The binder covers a surface of the RusA family crossover junction endodeoxyribonuclease from the Burkholderia cepacia complex where a strand edge runs beside a helix, with hydrophobic side chains between them. All structures and binding outcomes here are computed rather than measured.

Target sequence: VTTYTPEKTERYENLVKLAARAAMRSTEPYAGPIRLIVHIGVPIPTSWSQRRQREAAAGAIGATKKPDADNVVKALKDGMNGVVYVDDGQVVDLWVSKRYARTPGVRIEAIELNLKSA

Starting binder, 66 residues: DRKIIIGIDEESLIKLARETIKKYPKYASKIARYLISQVKAAIDMGVLISNVDKLFREIRKYLNMQ

Predicted complex (target, then binder):
């Protein structure tokens, strides 16, 4: 069941926060503009034919079932808030993909951009 | 540019569990129980997609470490 309750969302955000703290180590939250690149890999159904599984792995089949990419991004941003960056308003670039993947999971690249002051 | 990479996937979470417990070994069992709970919730939400059997095997090793 892919139901987003406050309790389950909070638990996922806690997992994201723990992973984010580990990735930051002793670095203070970034204060500058942030680019987020999010890759959501969903598992390829094992019930599919080998040909269809290969097509999914090659990106030829759209991953249109739950979870919704925007819901995942919202939880990731909330979990990183105060850890990776001070405030999620710092996110000036956001790129998100959801694809079938043989190694499923979520991968986030958070980049503090070296942009000049206005 | 400064950059970090965060993984919410089976291998990354195994690494996270091992590193967290190594840092706080007195709390290994509590950390294991916490991680199991959060992983299960993420699976139920569909945001931590299946193929996490190896992760649970690794985490469960720490439940008896006191």
């Amino acid at each position: 069941v892919t139901t987003y309750t406050p309790e389950k969302t909070e638990r996922y955000e806690n997992l994201v926060k723990l992973a984010a703290r580990a990735a930051m180590r002793s670095t203070e939250p970034y204060a500058g503009p942030i680019r987020l690149i999010v890759h959501i890999g969903v598992p390829i159904p094992t019930s599919w034919s080998q040909r269809r599984q290969r097509e999914a792995a090659a990106g030829a089949i759209g991953a249109t079932k739950k979870p919704d990419a925007d819901n995942v991004v919202k939880a990731l941003k909330d979990g990183m808030n105060g850890v990776v960056y001070v405030d999620d308003g710092q996110v000036v670039d956001l790129w998100v993909s959801k694809r079938y993947a043989r190694t499923p999971g979520v991968r986030i690249e958070a980049i503090e951009l070296n942009l000049k002051s206005a | 540019d400064r950059k970090i990479i965060i993984g919410i996937d089976e291998e990354s979470l195994i690494k996270l569990a091992r590193e967290t417990i190594k840092k706080y070994p007195k709390y290994a069992s509590k950390i294991a129980r916490y991680l199991i709970s959060q992983v299960k919730a993420a699976i139920d939400m569909g945001v931590l997609i299946s193929n996490v059997d190896k992760l649970f095997r690794e985490i469960r090793k720490y439940l008896n470490m006191q």

The binder's first strand pairs with the target's edge, laying Ile4 against target Met24 and Val84, and Ile6 against target Ala19, Ala20 and Met80. Its two helices cover the target helix from Lys8 to Ala19. Mutations always refer to the binder, and each mutant is made from, and compared with, the best design so far.

## Mutant 1: Arg2Pro

Arg2Pro, early in the strand, leaves the prediction about level. Proline keeps the packing on target Tyr30 and the backbone hydrogen bond with Glu112 but gives up the salt bridge to Glu112, which seems dispensable. Arginine stays.

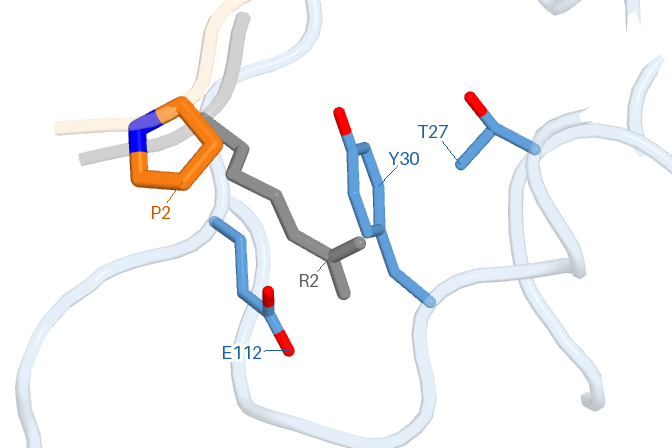
Arg2Pro near target Tyr30 and Glu112, with the old side chain gray, the new one orange and target residues blue. The close-ups each come from a single predicted structure, whose polar contacts are dashed; the text goes by what most predictions agree on, which may be fewer bonds.

## Mutant 2: Leu16Trp

Leu16Trp, in the first helix, is computed to be unfavorable and is dropped. Leucine rests on target Leu18 and Ala19, whereas tryptophan holds only Leu18. The ring may be too bulky to settle against this helix.

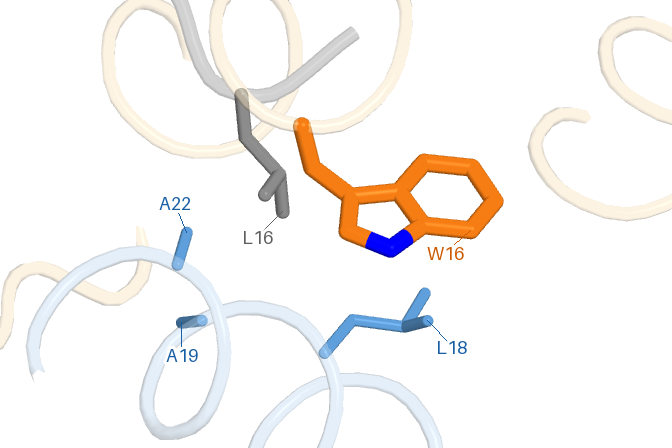
Leu16Trp beside target Leu18, Ala19 and Ala22.

## Mutant 3: Ser37Gln + Asp44Thr

Ser37Gln + Asp44Thr, in the second helix, makes little predicted difference and is set aside. Either residue at 37 only grazes target Arg11. Threonine, like aspartate, touches target Lys8, and it adds a hydrogen bond to Thr2 involving the backbone.

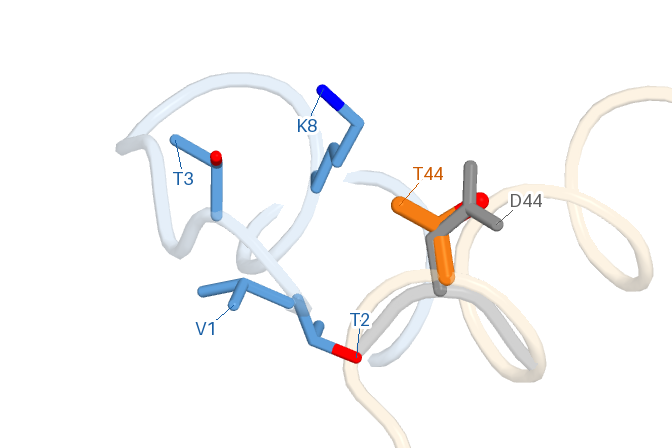
Asp44Thr with target Thr2 and Lys8.

## Mutant 4: Ile8Leu

Ile8Leu, in the loop after the strand, brings a predicted gain and is carried forward. The backbone hydrogen bond with target Val106 persists, while packing shifts from target Val16 to Val106. Moving the side chain's branch away from the backbone probably improves the fit.

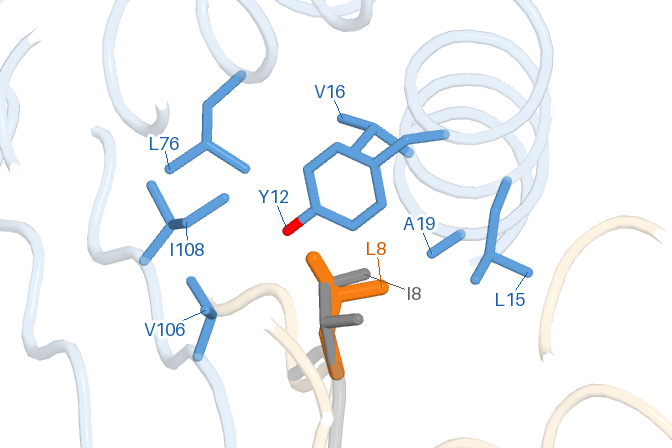
Ile8Leu among target Val16, Val106 and Ile108.

## Mutant 5: Asp1Lys

With Asp1Lys at the amino terminus, the modelled interaction hardly changes, so aspartate remains. Lysine still lies on target Ile111 but loses the hydrogen bond to the backbone of Asn114. The sign of the charge seems unimportant here.

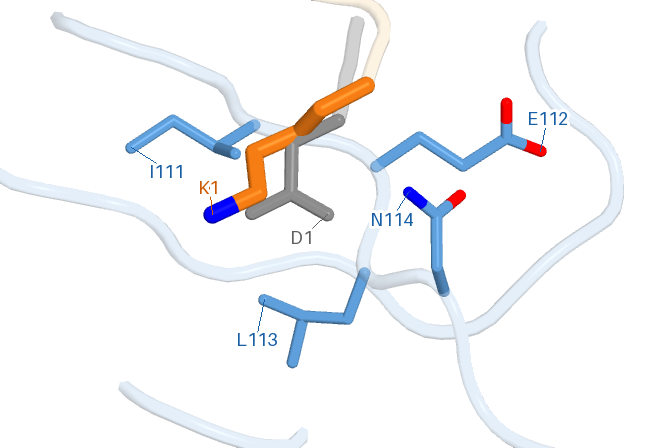
Asp1Lys near target Ile111 and Asn114.

## Mutant 6: Lys3Met + Ala41Lys

Lys3Met + Ala41Lys comes out behind in the prediction and is discarded. In the strand, methionine preserves packing on target Glu109 and Ile111 but cannot form the salt bridge to Glu109. In the second helix, lysine loses alanine's contact with target Arg11 and finds no stable partner. Either mutation could be responsible.

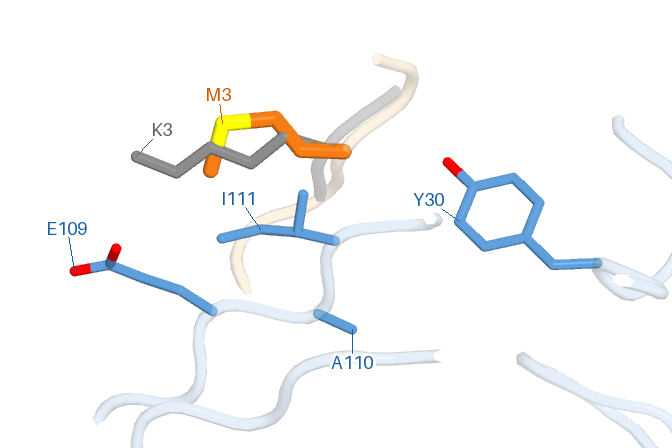
Lys3Met beside target Glu109 and Ile111.

## Mutant 7: Lys3Ser + Gly7Glu

The strand mutations Lys3Ser + Gly7Glu are computed to be favorable, and both are kept. Serine trades the salt bridge with target Glu109 for a backbone hydrogen bond to Tyr30. Where glycine offered almost no contact, glutamate forms a salt bridge with target Arg107. Binder Val47 also gains a backbone hydrogen bond with target Gly105. The new charge pair plausibly helps, but neither mutation is tested alone.

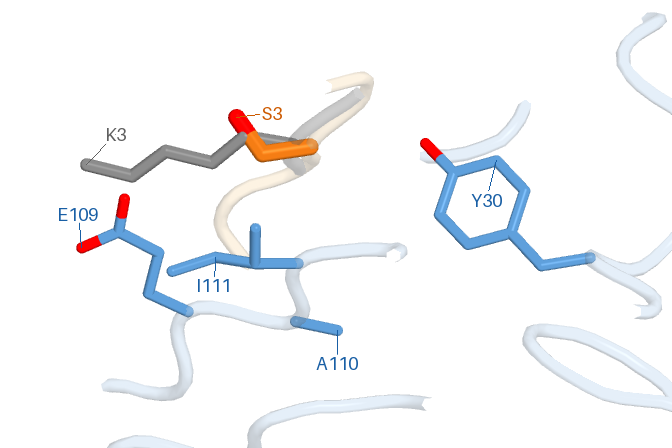
Lys3Ser with target Tyr30, Glu109 and Ile111.

## Mutant 8: Ser37Ala + Val47Ile

The modelled interaction gets weaker with Ser37Ala + Val47Ile, and neither is retained. Alanine removes the hydrogen bond that serine now makes to target Arg11. In the loop after the second helix, isoleucine keeps target Tyr12 and Val72 but loses Val106 and the backbone bond with Gly105. Both sites may contribute.

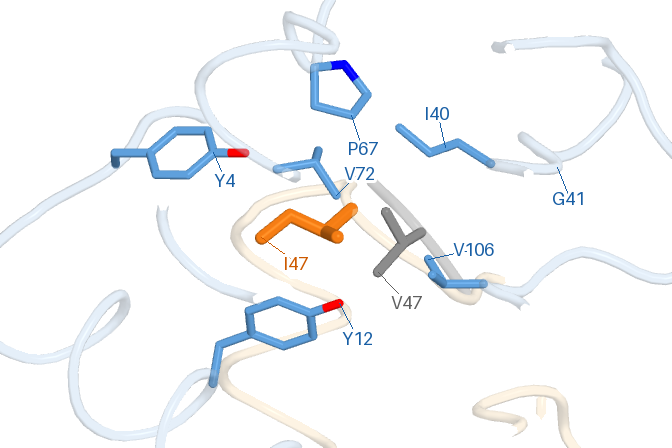
Val47Ile among target Tyr12, Val72 and Val106.

## Mutant 9: Ile4Leu + Ile6Val

Ile4Leu + Ile6Val gives a predicted loss and is dropped. Both strand positions keep their backbone bonds. Leucine packs on target Ala23 in place of Ala110, and the shorter valine no longer reaches target Met80, possibly leaving hydrophobic space unfilled.

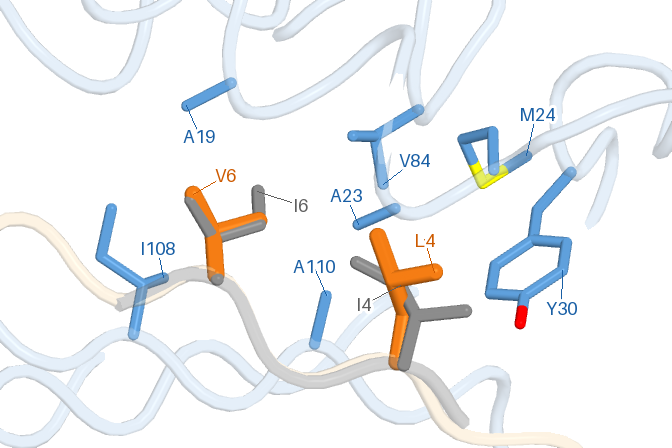
Ile4Leu + Ile6Val against target Ala19, Ala23, Met24 and Ile108.

## Mutant 10: Arg2Ile + Leu8Gly

Arg2Ile + Leu8Gly falls far behind in the prediction and is rejected. No reliable bound arrangement emerges, so contacts cannot explain the result. Glycine removes the side chain that met target Val106 and may loosen the loop, but its effect cannot be separated from the strand mutation's.

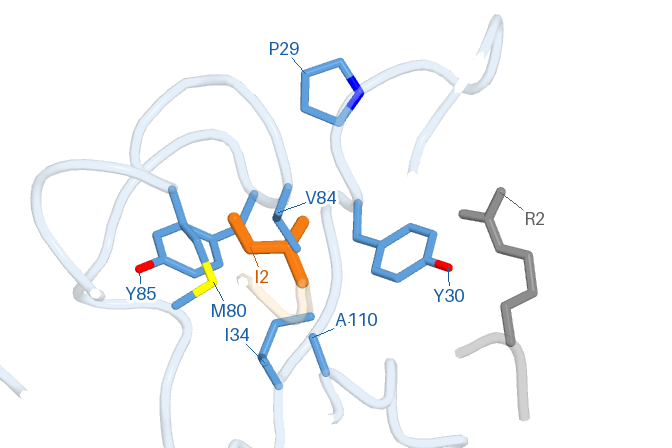
Arg2Ile, laid onto the earlier design's pose, near target Tyr30, Val84 and Tyr85.

## Mutant 11: Ile6Phe + Gln38Phe

Ile6Phe + Gln38Phe is computed to be roughly neutral and is not adopted. Both rings keep their predecessors' contacts, with Phe6 adding target Ala23 and Phe38, in the second helix, adding target Arg11. There appears to be room for them, without net benefit.

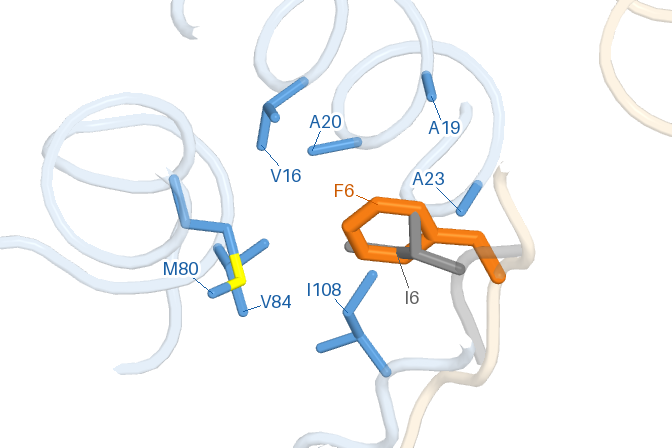
Ile6Phe among target Ala19, Ala23, Met80 and Ile108.

## Mutant 12: Leu48Phe

Leu48Phe, in the loop after the second helix, causes a large predicted loss, so leucine stays. Leucine only brushes target Pro43, Pro104 and Gly105, and phenylalanine makes no lasting contact. Neighbouring Val47 loses its backbone bond with target Gly105, suggesting that the ring acts indirectly by disturbing the loop.

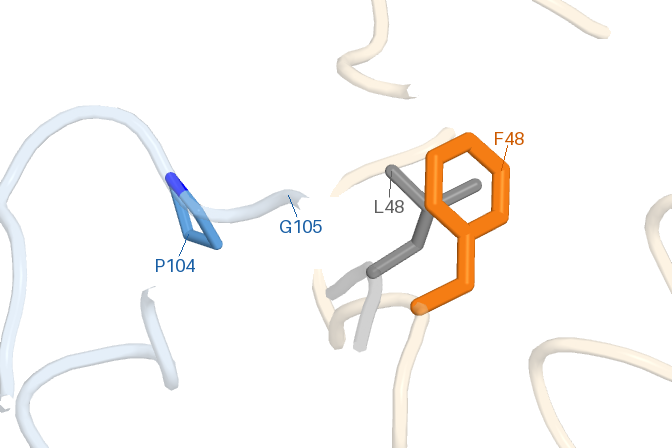
Leu48Phe near target Pro104 and Gly105.

## Mutant 13: Leu8Phe

With Leu8Phe, the modelled interaction gets much weaker, and the mutant is discarded. The ring retains target Val106 and adds Leu15, Val16, Ala19 and Ile108. However, binder Leu13 loses target Leu15, and binder Ile4 stops packing on target Ala110. An oversized residue in this loop may win contacts by displacing the surrounding interface.

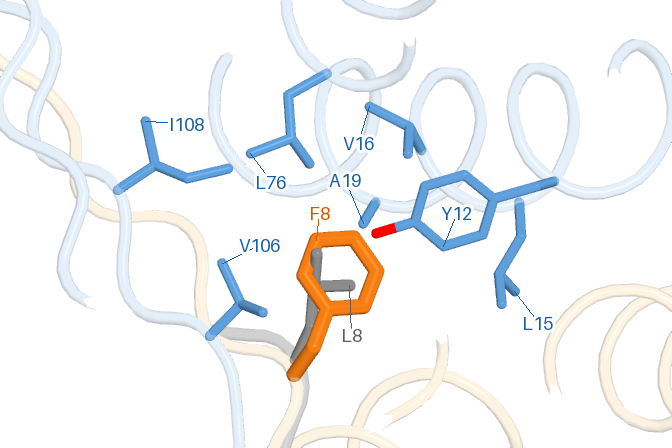
Leu8Phe among target Leu15, Val16, Val106 and Ile108.

## Mutant 14: Ile49Ser

Ile49Ser, in the loop after the second helix, comes out ahead in the prediction and is kept. Isoleucine presses on target Pro43 and Pro104, which serine scarcely reaches, and binder Ile5 picks up target Glu109. The contacts offer no clear explanation, though a small polar residue might relieve crowding.

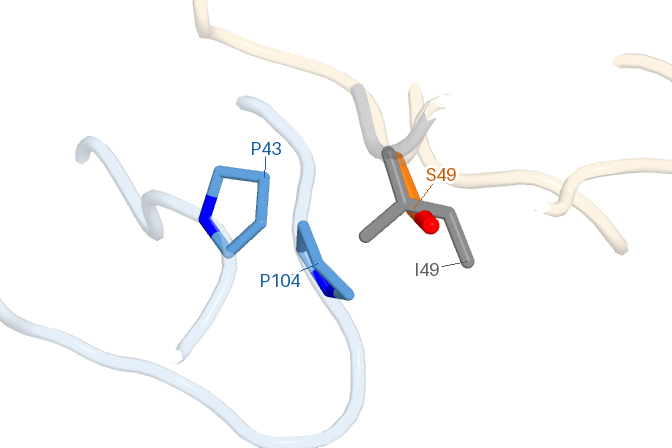
Ile49Ser beside target Pro43 and Pro104.

## Mutant 15: Ile4Leu

Alone, Ile4Leu is about even in the prediction, and isoleucine stays. Leucine preserves this strand position's contacts and adds target Tyr30. This points to Ile6Val as the likely liability in mutant 9, although the background now includes Ser49.

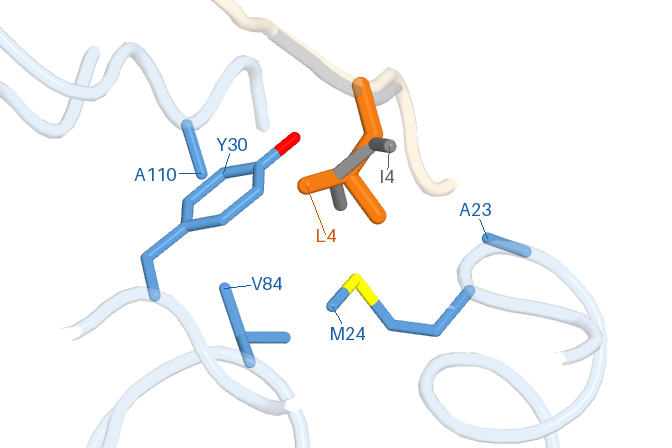
Ile4Leu with target Met24, Tyr30 and Val84.

## Mutant 16: Gln38Leu

Gln38Leu leaves the modelled interaction essentially unchanged and is set aside. From the second helix, leucine keeps target Asn14 and Leu15 and adds Arg11, while binder Ser37 loses its hydrogen bond to that arginine. These changes may cancel.

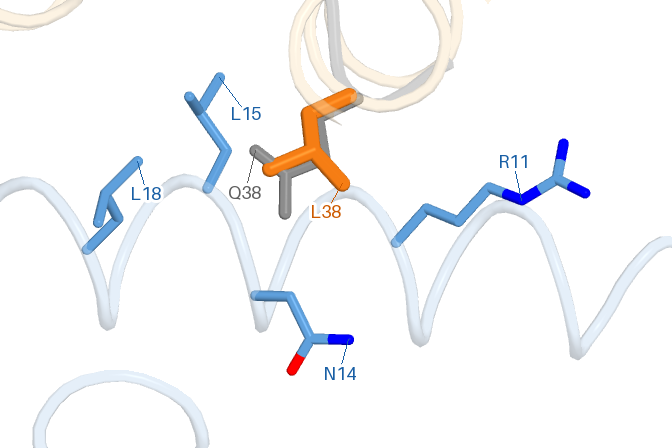
Gln38Leu beside target Arg11, Asn14 and Leu15.

## Mutant 17: Gln38Val + Asp44Asn

Gln38Val + Asp44Asn, in the second helix, yields no clear predicted gain or loss and is not kept. Valine holds target Leu15 and exchanges Asn14 for Arg11. Asparagine gives up aspartate's salt bridge to target Lys8, which appears inessential.

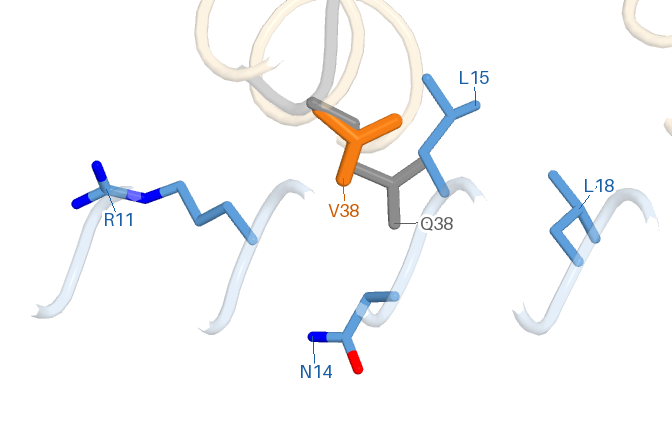
Gln38Val near target Arg11, Asn14 and Leu15.

## What the target wants

The best design overall carries Lys3Ser + Gly7Glu + Ile8Leu + Ile49Ser. It comes out far ahead of the start in the prediction, with a confidently modelled interface.

Final sequence: DRSIIIELDEESLIKLARETIKKYPKYASKIARYLISQVKAAIDMGVLSSNVDKLFREIRKYLNMQ

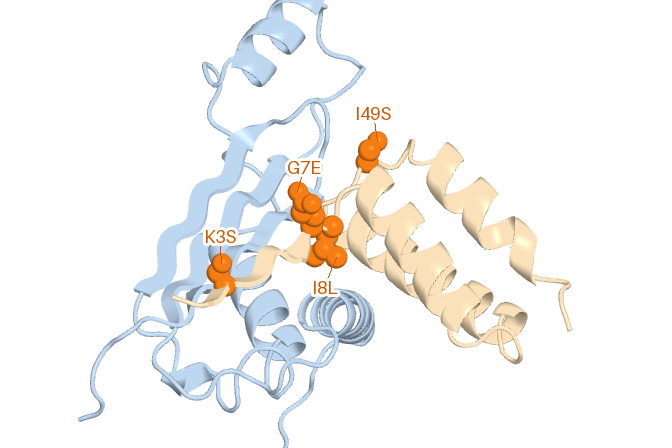
The final complex, with the target pale blue, the binder pale orange and side chains that differ from the start as orange spheres.

The predictions favor a binder whose positions 2, 4, 6 and 8 pair through the backbone with target Glu112, Ala110, Ile108 and Val106. They favor hydrophobic side chains sized to fit: isoleucine or leucine at 4, probably something larger than valine at 6, and leucine at 8 and 16. Serine at 3 is favored together with glutamate at 7, which faces target Arg107. In the loop after the second helix, the preferred combination is Val47 against target Tyr12, Val72 and Val106, followed by Leu48 and Ser49.

Binder positions 1, 38 and 44 tolerate the replacements tried. The predictions disfavor aromatic bulk at 8, 16 and 48, and changes that cost the backbone bond to target Gly105. Glycine at 8 and lysine at 41 are also suspect, though each appears only alongside another mutation.